The one aromatic residue in this site is a tyrosine, near the end of a helical stretch lined with leucines and glutamates. The target is a plasmid replication DNA-binding protein from Gammaproteobacteria, and the binder is a 75-residue minibinder. Everything below, structures and outcomes alike, is computed rather than measured, so experiments could tell a different story.

Target sequence: MKKLSVSELAKLYGYSRQAIYAHINKGNLSKGSDGLIDFSEALRVFGEPQKKEDTVNQSQSINSQNLTEVDLLKRQVDILEKQLNQAIQRENQSLERESFYRHCCKVSDEAA

Starting binder, the first parent sequence: NEEEEEEEEIEALKKKLKELKAKNLEAFKRMAELLKRFPKLIAKATSPAKKREIQKAFDYAMDFYKDLVKFLLNQ

The predicted pose of the binder on its target:
């Protein structure tokens, strides 16, 4: 089971530490003796964290099951961005090798 | 107008998607041109060990190119 500090939980959800402490004071959230909060409890109280999705948490329990057009487009953009980054990385690797062999082949041909 | 703002967001995302598809196509074109250089290098290499080294680099790049083609055909 994952446990998070108040600072880590605030960073993950985009809340202030004060907001997290307010929930602890209300009894909505429990802080263990080690000073950590059970992530499963945080998930129950706050819902899904803000990883790569927009702030859609209010009415999004139904939207999480039925992706909106905006969500689908954002997913497609993310996929293409990742593919483009990979393509550029692989292109740079291949360019380095071609350039290396192009220069080395010239030297070898002349040395013969 | 909230409906107009949502439509504008959708149109901006569609425009970005088109731009990313175009950039991926340009990367595909650059890779195709680069791949044409490897057979020429292999032909000019004088030692079998060097030919084999260049062939491995070509195979590596070709393998990615095949994955890229497959990805583009599925879009």
């Amino acid at each position: 089971m994952k446990k998070l500090s108040v600072s880590e939980l605030a960073k993950l959800y985009g809340y202030s530490r004060q907001a997290i402490y307010a929930h602890i004071n209300k009894g909505n959230l429990s802080k263990g003796s080690d000073g950590l909060i059970d992530f499963s409890e945080a998930l129950r109280v706050f819902g899904e964290p803000q990883k790569k999705e927009d702030t859609v948490n209010q009415s999004q329990s139904i939207n999480s099951q039925n992706l909106t057009e905006v969500d689908l487009l954002k997913r497609q953009v993310d996929i293409l961005e990742k593919q483009l980054n990979q393509a550029i990385q692989r292109e740079n690797q291949s360019l380095e090798r071609e350039s290396f062999y192009r220069h080395c082949c010239k030297v070898s041909d002349e040395a013969a | 107008n909230e409906e107009e703002e949502e439509e504008e967001e959708i149109e901006a995302l569609k425009k970005k998607l088109k731009e990313l598809k175009a950039k991926n196509l340009e990367a595909f074109k650059r890779m195709a041109e680069l791949l044409k250089r490897f057979p020429k290098l292999i032909a000019k290499a004088t030692s079998p060990a060097k030919k084999r080294e260049i062939q491995k680099a070509f195979d590596y790049a070709m393998d990615f190119y095949k994955d890229l083609v497959k990805f583009l055909l599925n879009q």

The tyrosine is target Y101. Binder L41, E53 and I54 pack against it. Further along, binder L13, L17, L20 and L34 cover target V70, L73, V77, L80 and L95, while binder E9, K14, K16, R30 and R37 form salt bridges with target K74, E69, E81, E91 and E98. Binder F64 and F71 add aromatic contacts from helix 2. Each candidate below changes the parent sequence of the moment.

### L13Y with L34V

Q: Two helix 1 leucines change, L13Y and L34V. Does the candidate improve on the parent sequence?

A: No, it is predicted to impair binding, and the parent sequence stays. L13 packs on target V70, L73 and K74, and L34 on S94, L95 and E98. The model gives no reliable placement for Y13 or V34. Perhaps the shorter valine fills its place less well, but the pair cannot be separated.

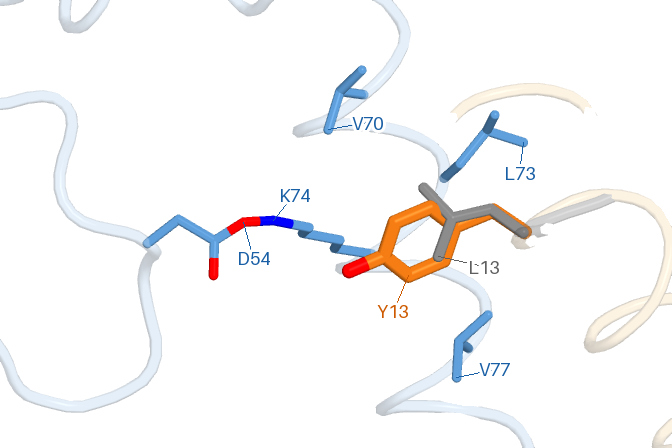
Close-up of L13Y near target V70, L73 and K74, with the old side chain gray, the new one orange and the target blue. Throughout, dashed lines are the polar contacts of just the one model drawn; the discussion ignores those that don't recur across predictions.

### E9Q with L41F

Q: What happens when helix 1 takes E9Q near its start and L41F near its end?

A: The candidate ranks far worse in the predictions, so neither substitution is kept. E9 packs on target V70 and pairs with K74; L41 packs on E98, Y101 and R102. The new contacts are not modelled reliably. Q9 has no charge to offer K74, and F41 is bulkier than leucine; either could contribute.

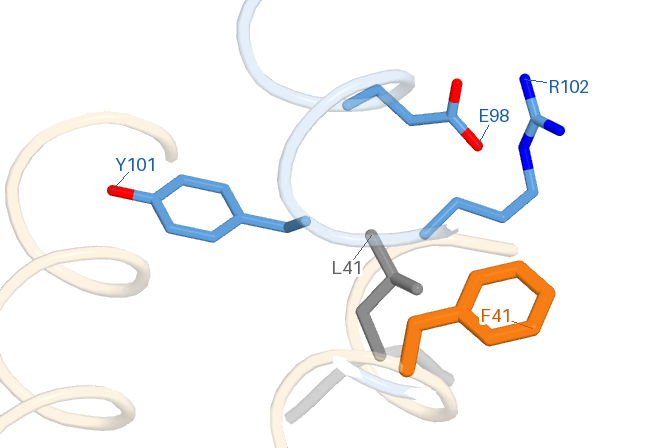
Close-up of L41F beside target E98, Y101 and R102.

### E9R with N24L and T46S

Q: This candidate combines E9R and N24L in helix 1 with T46S in the loop. Is it stronger or weaker?

A: Neither: predicted affinity is about level, and the parent sequence is retained. R9 loses E9's contacts with target V70 and K74. N24's side chain hydrogen-bonds to the backbone of L80 and packs on L84; L24 gives up that bond but packs on both Q83 and L84. T46's slight contact with S108 and D109 disappears, as does binder L68's with Q83. A gain from the greasier L24 may offset the losses, though the mixture cannot prove it.

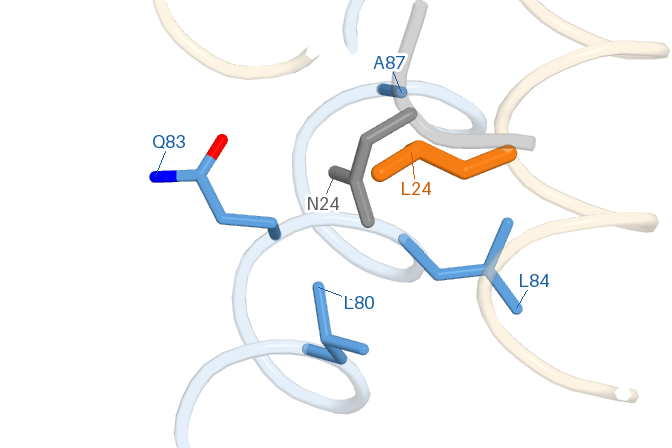
Close-up of N24L near target L80, Q83 and L84.

### K14R with L41S

Q: How does the parent sequence respond to K14R and L41S, both in helix 1?

A: The modelled interaction gets weaker, and the substitutions are dropped. K14 pairs with target E69 and packs on L73, while L41 packs on E98, Y101 and R102. Neither replacement has a dependable modelled position. K14R preserves the positive charge, whereas L41S swaps a greasy side chain for a small polar one, so L41S is the likelier suspect, without proof.

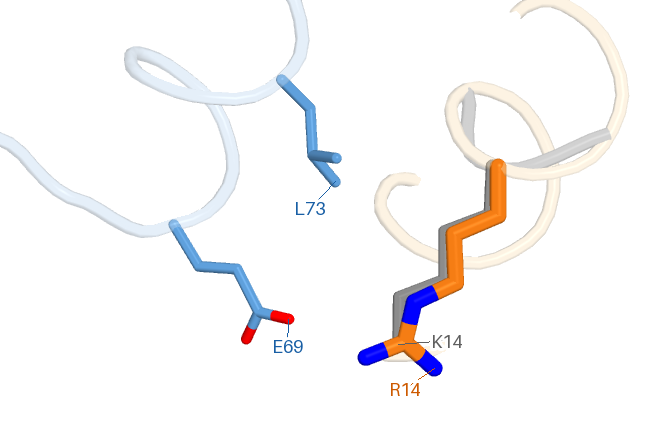
Close-up of K14R near target E69 and L73.

### A27Y with F71L

Q: One substitution adds bulk in helix 1, A27Y; the other removes a ring in helix 2, F71L. What is the result?

A: Predicted affinity drops by a large margin, and the parent sequence remains. A27 only grazes target L84 and A87, while F71 packs on I79, L80 and Q83. No trustworthy contacts are modelled for either newcomer. Tyrosine may be too large for a spot that held alanine, and leucine lacks phenylalanine's ring; the two effects stay entangled.

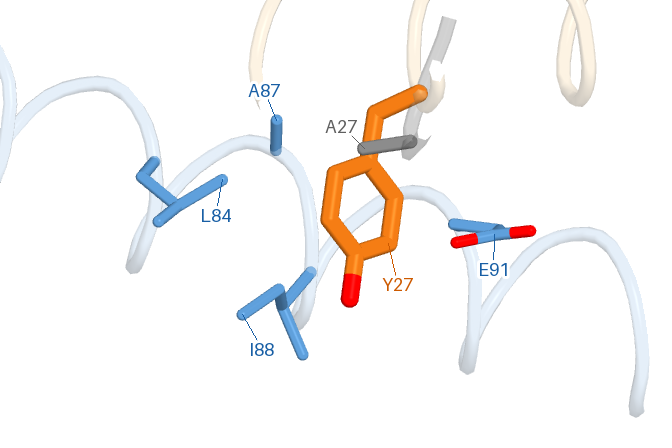
Close-up of A27Y near target L84, A87 and E91.

### E9W with K16F

Q: Can large aromatics replace charged residues in helix 1, as E9W and K16F?

A: Not here: the candidate is expected to reduce affinity greatly, and it is set aside. E9 pairs with target K74 and packs on V70; K16 pairs with E81 and packs on V77. The model offers no firm contacts for W9 or F16. Neither aromatic can form a salt bridge, a plausible though unisolated reason for the loss.

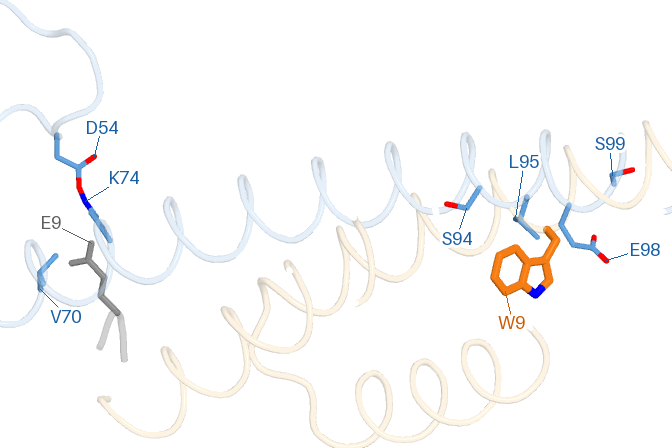
Close-up of E9W near target V70 and K74.

### K14R with N24L

Q: K14R and N24L now appear together, both in helix 1. Does the parent sequence change?

A: Yes. The candidate is predicted to improve binding, and both substitutions are carried forward. R14 reproduces K14's salt bridge with target E69 and its packing on L73. L24 loses N24's hydrogen bond to the L80 backbone but packs on Q83 as well as L84, although binder L68 lets go of Q83. The extra nonpolar contact may help; the two contributions are not separated.

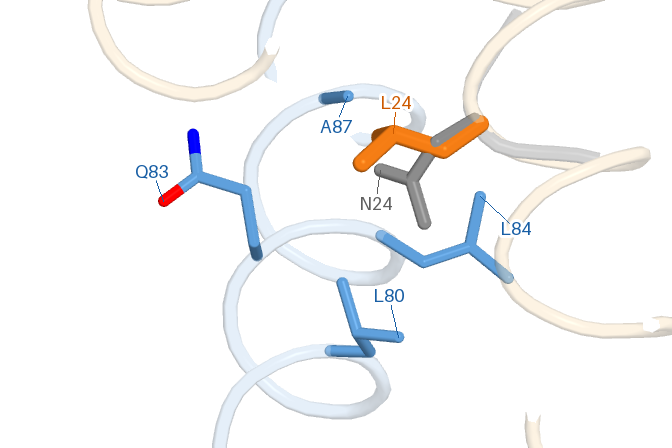
Close-up of N24L near target Q83 and L84.

### K23Q with A27V

Q: Next come two more helix 1 substitutions, K23Q and A27V. How does this candidate fare?

A: It ranks better in the predictions, and both changes join the parent sequence. Q23 still packs on target L84. A27 merely brushes A87, whereas V27 packs on A87 and E91. Elsewhere, binder E53 gains a hydrogen bond to Y101, D67 a salt bridge with R90, and F64 trades Q86 for E91. Valine's modest extra size probably helps fill the gap, though K23Q came with it.

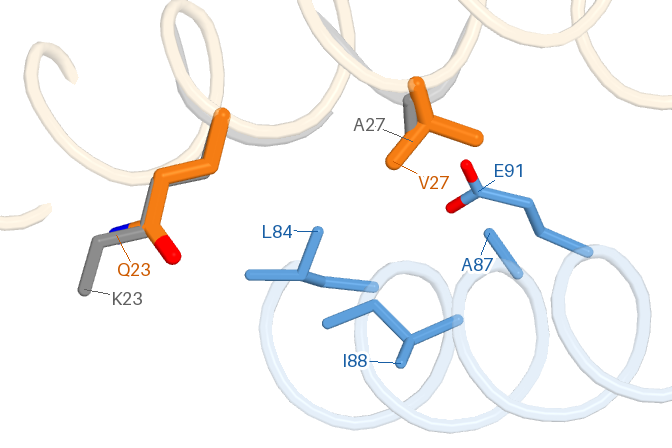
Close-up of A27V and K23Q near target L84, A87 and E91.

### I10V with L13A

Q: What if two greasy helix 1 residues shrink, I10V and L13A?

A: The modelled interaction gets much weaker, so the parent sequence stands. I10 packs on target E69, V70 and L73, and L13 on V70, L73 and K74. The smaller side chains have no confidently modelled contacts. Lost nonpolar surface is a reasonable explanation, shared between the two positions.

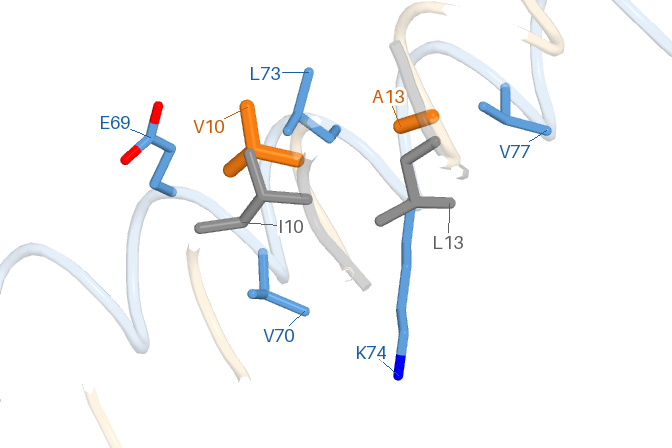
Close-up of L13A and I10V near target V70, L73 and K74.

### I54L with F64M

Q: In helix 2, I54L and F64M both keep a nonpolar side chain. Is that enough?

A: It is not: the candidate is predicted to impair binding severely, and neither substitution is adopted. L54 still packs on target Y101. F64 packs on A87, R90 and E91, while M64 keeps only the first two. These small contact changes do not fully explain so large a fall, though the missing aromatic ring may matter.

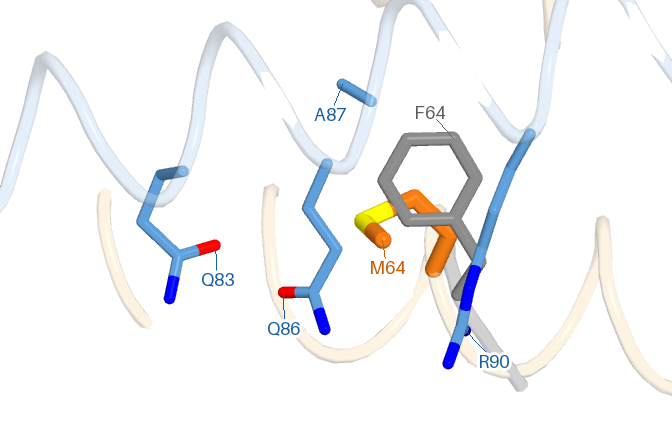
Close-up of F64M near target A87 and R90.

### L34F with L41V

Q: Would a larger residue at one helix 1 position and a smaller one at another, L34F and L41V, suit the target?

A: The prediction says no, by a wide margin; the parent sequence is unchanged. F34 keeps target S94 and E98 but loses L95. V41 keeps Y101 and loses E98 and R102. Binder R37 also loses its packing on E98, and E53 its contacts with Y101. Leucine's size seems to fit both places better, but the shares are unknown.

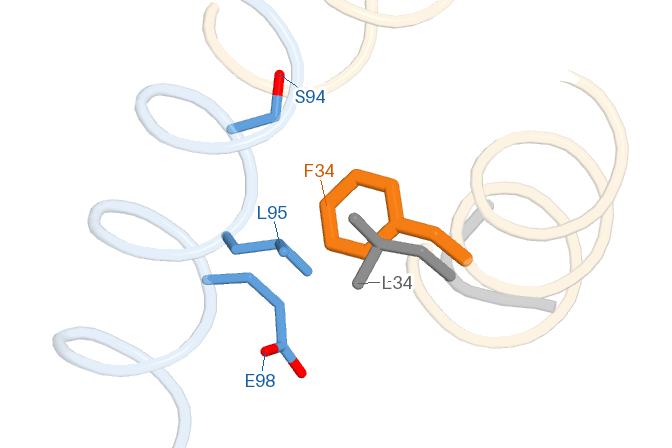
Close-up of L34F near target S94, L95 and E98.

### L13Y with K21E and R30H

Q: L13Y returns, now beside K21E and R30H, all in helix 1. Where does the candidate rank?

A: It ranks worse than the parent sequence, which is kept, in the model's estimate. Y13 packs on target L73, K74 and V77 but leaves V70. E21 still packs on L80. R30 has a salt bridge with E91 and packs on it; H30 has only a hydrogen bond. Weaker charge pairing at E91 may contribute, among three simultaneous changes.

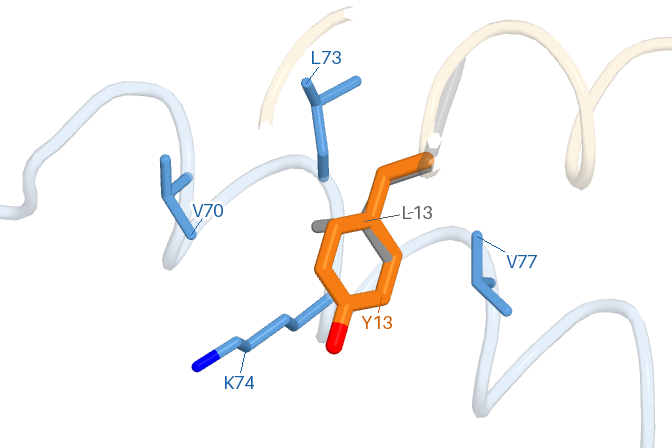
Close-up of L13Y near target V70, L73, K74 and V77.

### L13V with F64Q

Q: How well are L13V in helix 1 and F64Q in helix 2 tolerated together?

A: Poorly: a large loss of affinity is predicted, and the parent sequence holds. V13 keeps target L73 and K74 but not V70. F64 packs on A87, R90 and E91; Q64 packs on R90 and hydrogen-bonds to it. Binder I10, R14 and V27 each lose a contact too. Both substitutions remove nonpolar bulk, which probably costs packing.

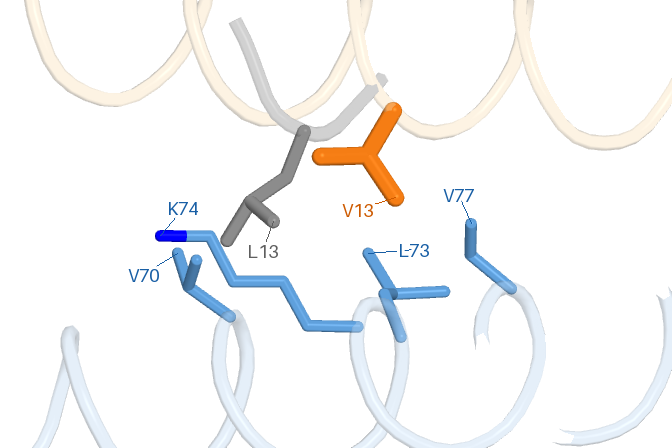
Close-up of L13V near target V70, L73 and K74.

### R30K with K44E and I54L

Q: The candidate carries R30K and K44E in helix 1 and I54L in helix 2. What follows?

A: A far weaker interaction is modelled, and none of the three is retained. R30 pairs with target E91, K44 lightly touches D109, and I54 packs on Y101. The replacements cannot be placed with confidence. K44E puts a negative charge near the negative D109, a possible source of repulsion, but the blame cannot be assigned.

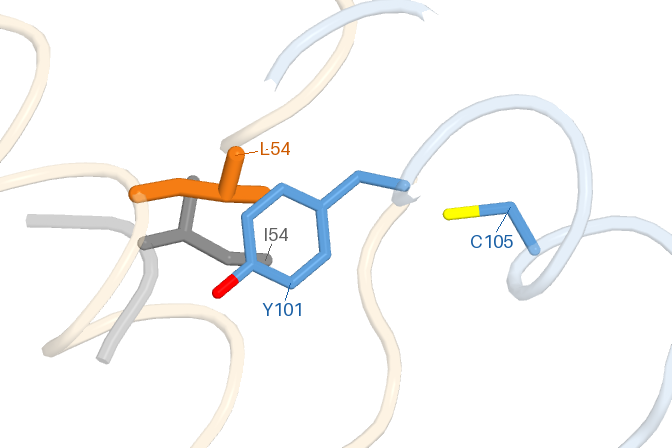
Close-up of I54L near target Y101 and C105.

### L13M with R30G

Q: What do L13M and R30G, both in helix 1, do to the parent sequence's standing?

A: The candidate is expected to reduce affinity sharply, so the parent sequence continues. M13 keeps all of L13's partners, target V70, L73 and K74. G30 retains only a faint touch on E91, without the salt bridge. Binder E9 loses its pairing with K74, and F64 its contact with E91. Glycine has no side chain to pair with E91, so R30G looks the more probable cause.

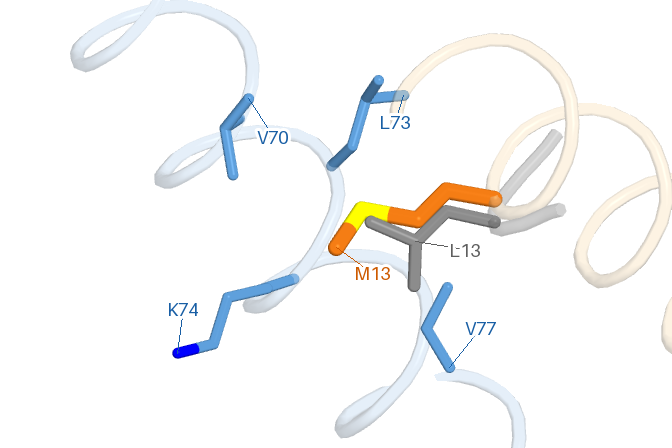
Close-up of L13M near target V70, L73 and K74.

### A45E with F71P

Q: A45E alters the loop and F71P alters helix 2. Does either contact survive, and does the candidate?

A: The candidate ranks far worse by prediction and is discarded. E45 grazes target C105 just as A45 does. F71 packs on I79, L80 and Q83, but P71 holds no stable contact. Binder E53, F64 and D67 also lose contacts with Y101, E91 and R90. Losing the large aromatic at 71 is the likely main cost, though A45E is not cleared.

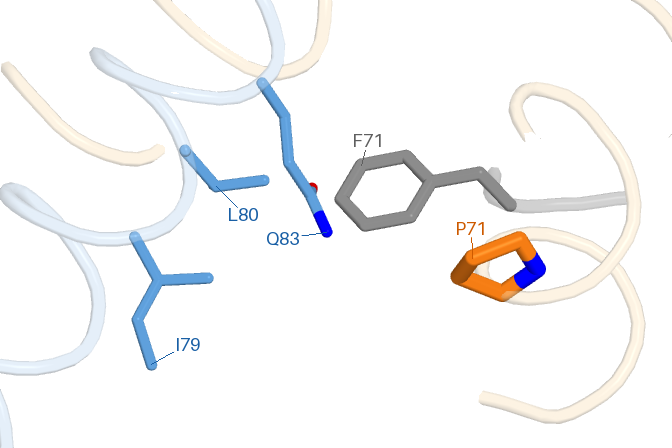
Close-up of F71P near target I79, L80 and Q83.

### K16R with K50L and A61D

Q: Here K16R in helix 1 joins K50L and A61D in helix 2. Is this an advance?

A: Yes, the candidate is predicted to improve binding, and all three substitutions enter the parent sequence. R16 keeps K16's salt bridge with target E81 and packing on V77. K50 packs on C105; L50 packs on Y101 and C104 instead. A61 scarcely meets S94, while D61 hydrogen-bonds to it and forms a salt bridge with R97. Some contacts are lost, including L17 with L80 and E53's hydrogen bond to Y101. The new charge pair and nonpolar packing plausibly outweigh them, in unknown proportion.

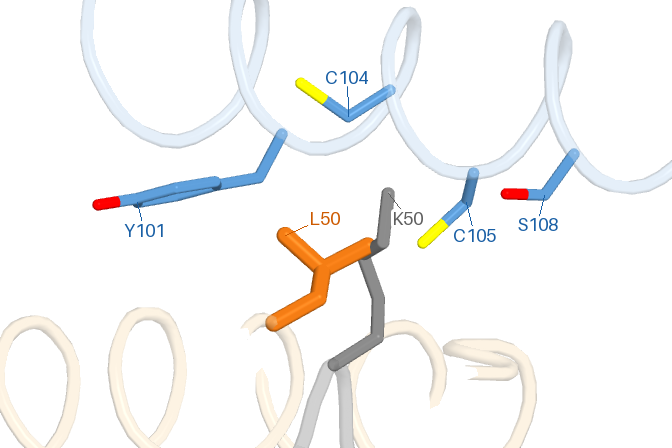
Close-up of K50L near target Y101, C104 and C105.

### The best design and its lessons

This last parent sequence is the best overall, and is predicted to bind far better than the starting design. It carries K14R, K16R, K23Q, N24L, A27V, K50L and A61D.

Final binder: NEEEEEEEEIEALRKRLKELKAQLLEVFKRMAELLKRFPKLIAKATSPALKREIQKAFDYDMDFYKDLVKFLLNQ

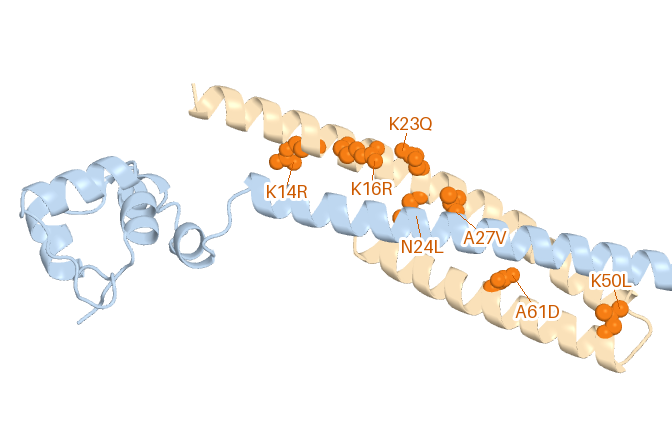
The whole final complex, with the target pale blue, the binder pale orange and side chains that differ from the start as orange spheres.

Q: What does this target want from a binder?

A: The predictions favor a greasy stripe bordered by matched charges. Binder L13, L34 and L41 look best left as leucine: every candidate that changes one ranks worse, although each carries other substitutions too. L24, V27 and L50 extend the nonpolar contact, and valine at 27 appears in a better candidate where tyrosine appears in a far worse one.

In helix 2, F64 and F71 seem to need their aromatic rings, since every candidate replacing either falls far behind. I54 is best kept, though its leucine version still reaches target Y101 and the cause stays unclear.

For charge, the models favor positive residues at 14, 16, 30 and 37, facing target E69, E81, E91 and E98, and a negative one at 61, facing R97. Arginine serves well at 14 and 16; at 30, histidine, lysine and glycine all sit in losing candidates. E9 pairs with K74, yet E9R appears in a candidate that holds level, so that pair may be less critical.

What to avoid, then, is shrinking or polarizing the greasy stripe, crowding position 27, and removing charges that face an opposite partner. Most substitutions were tried in company, so these remain leanings rather than rules.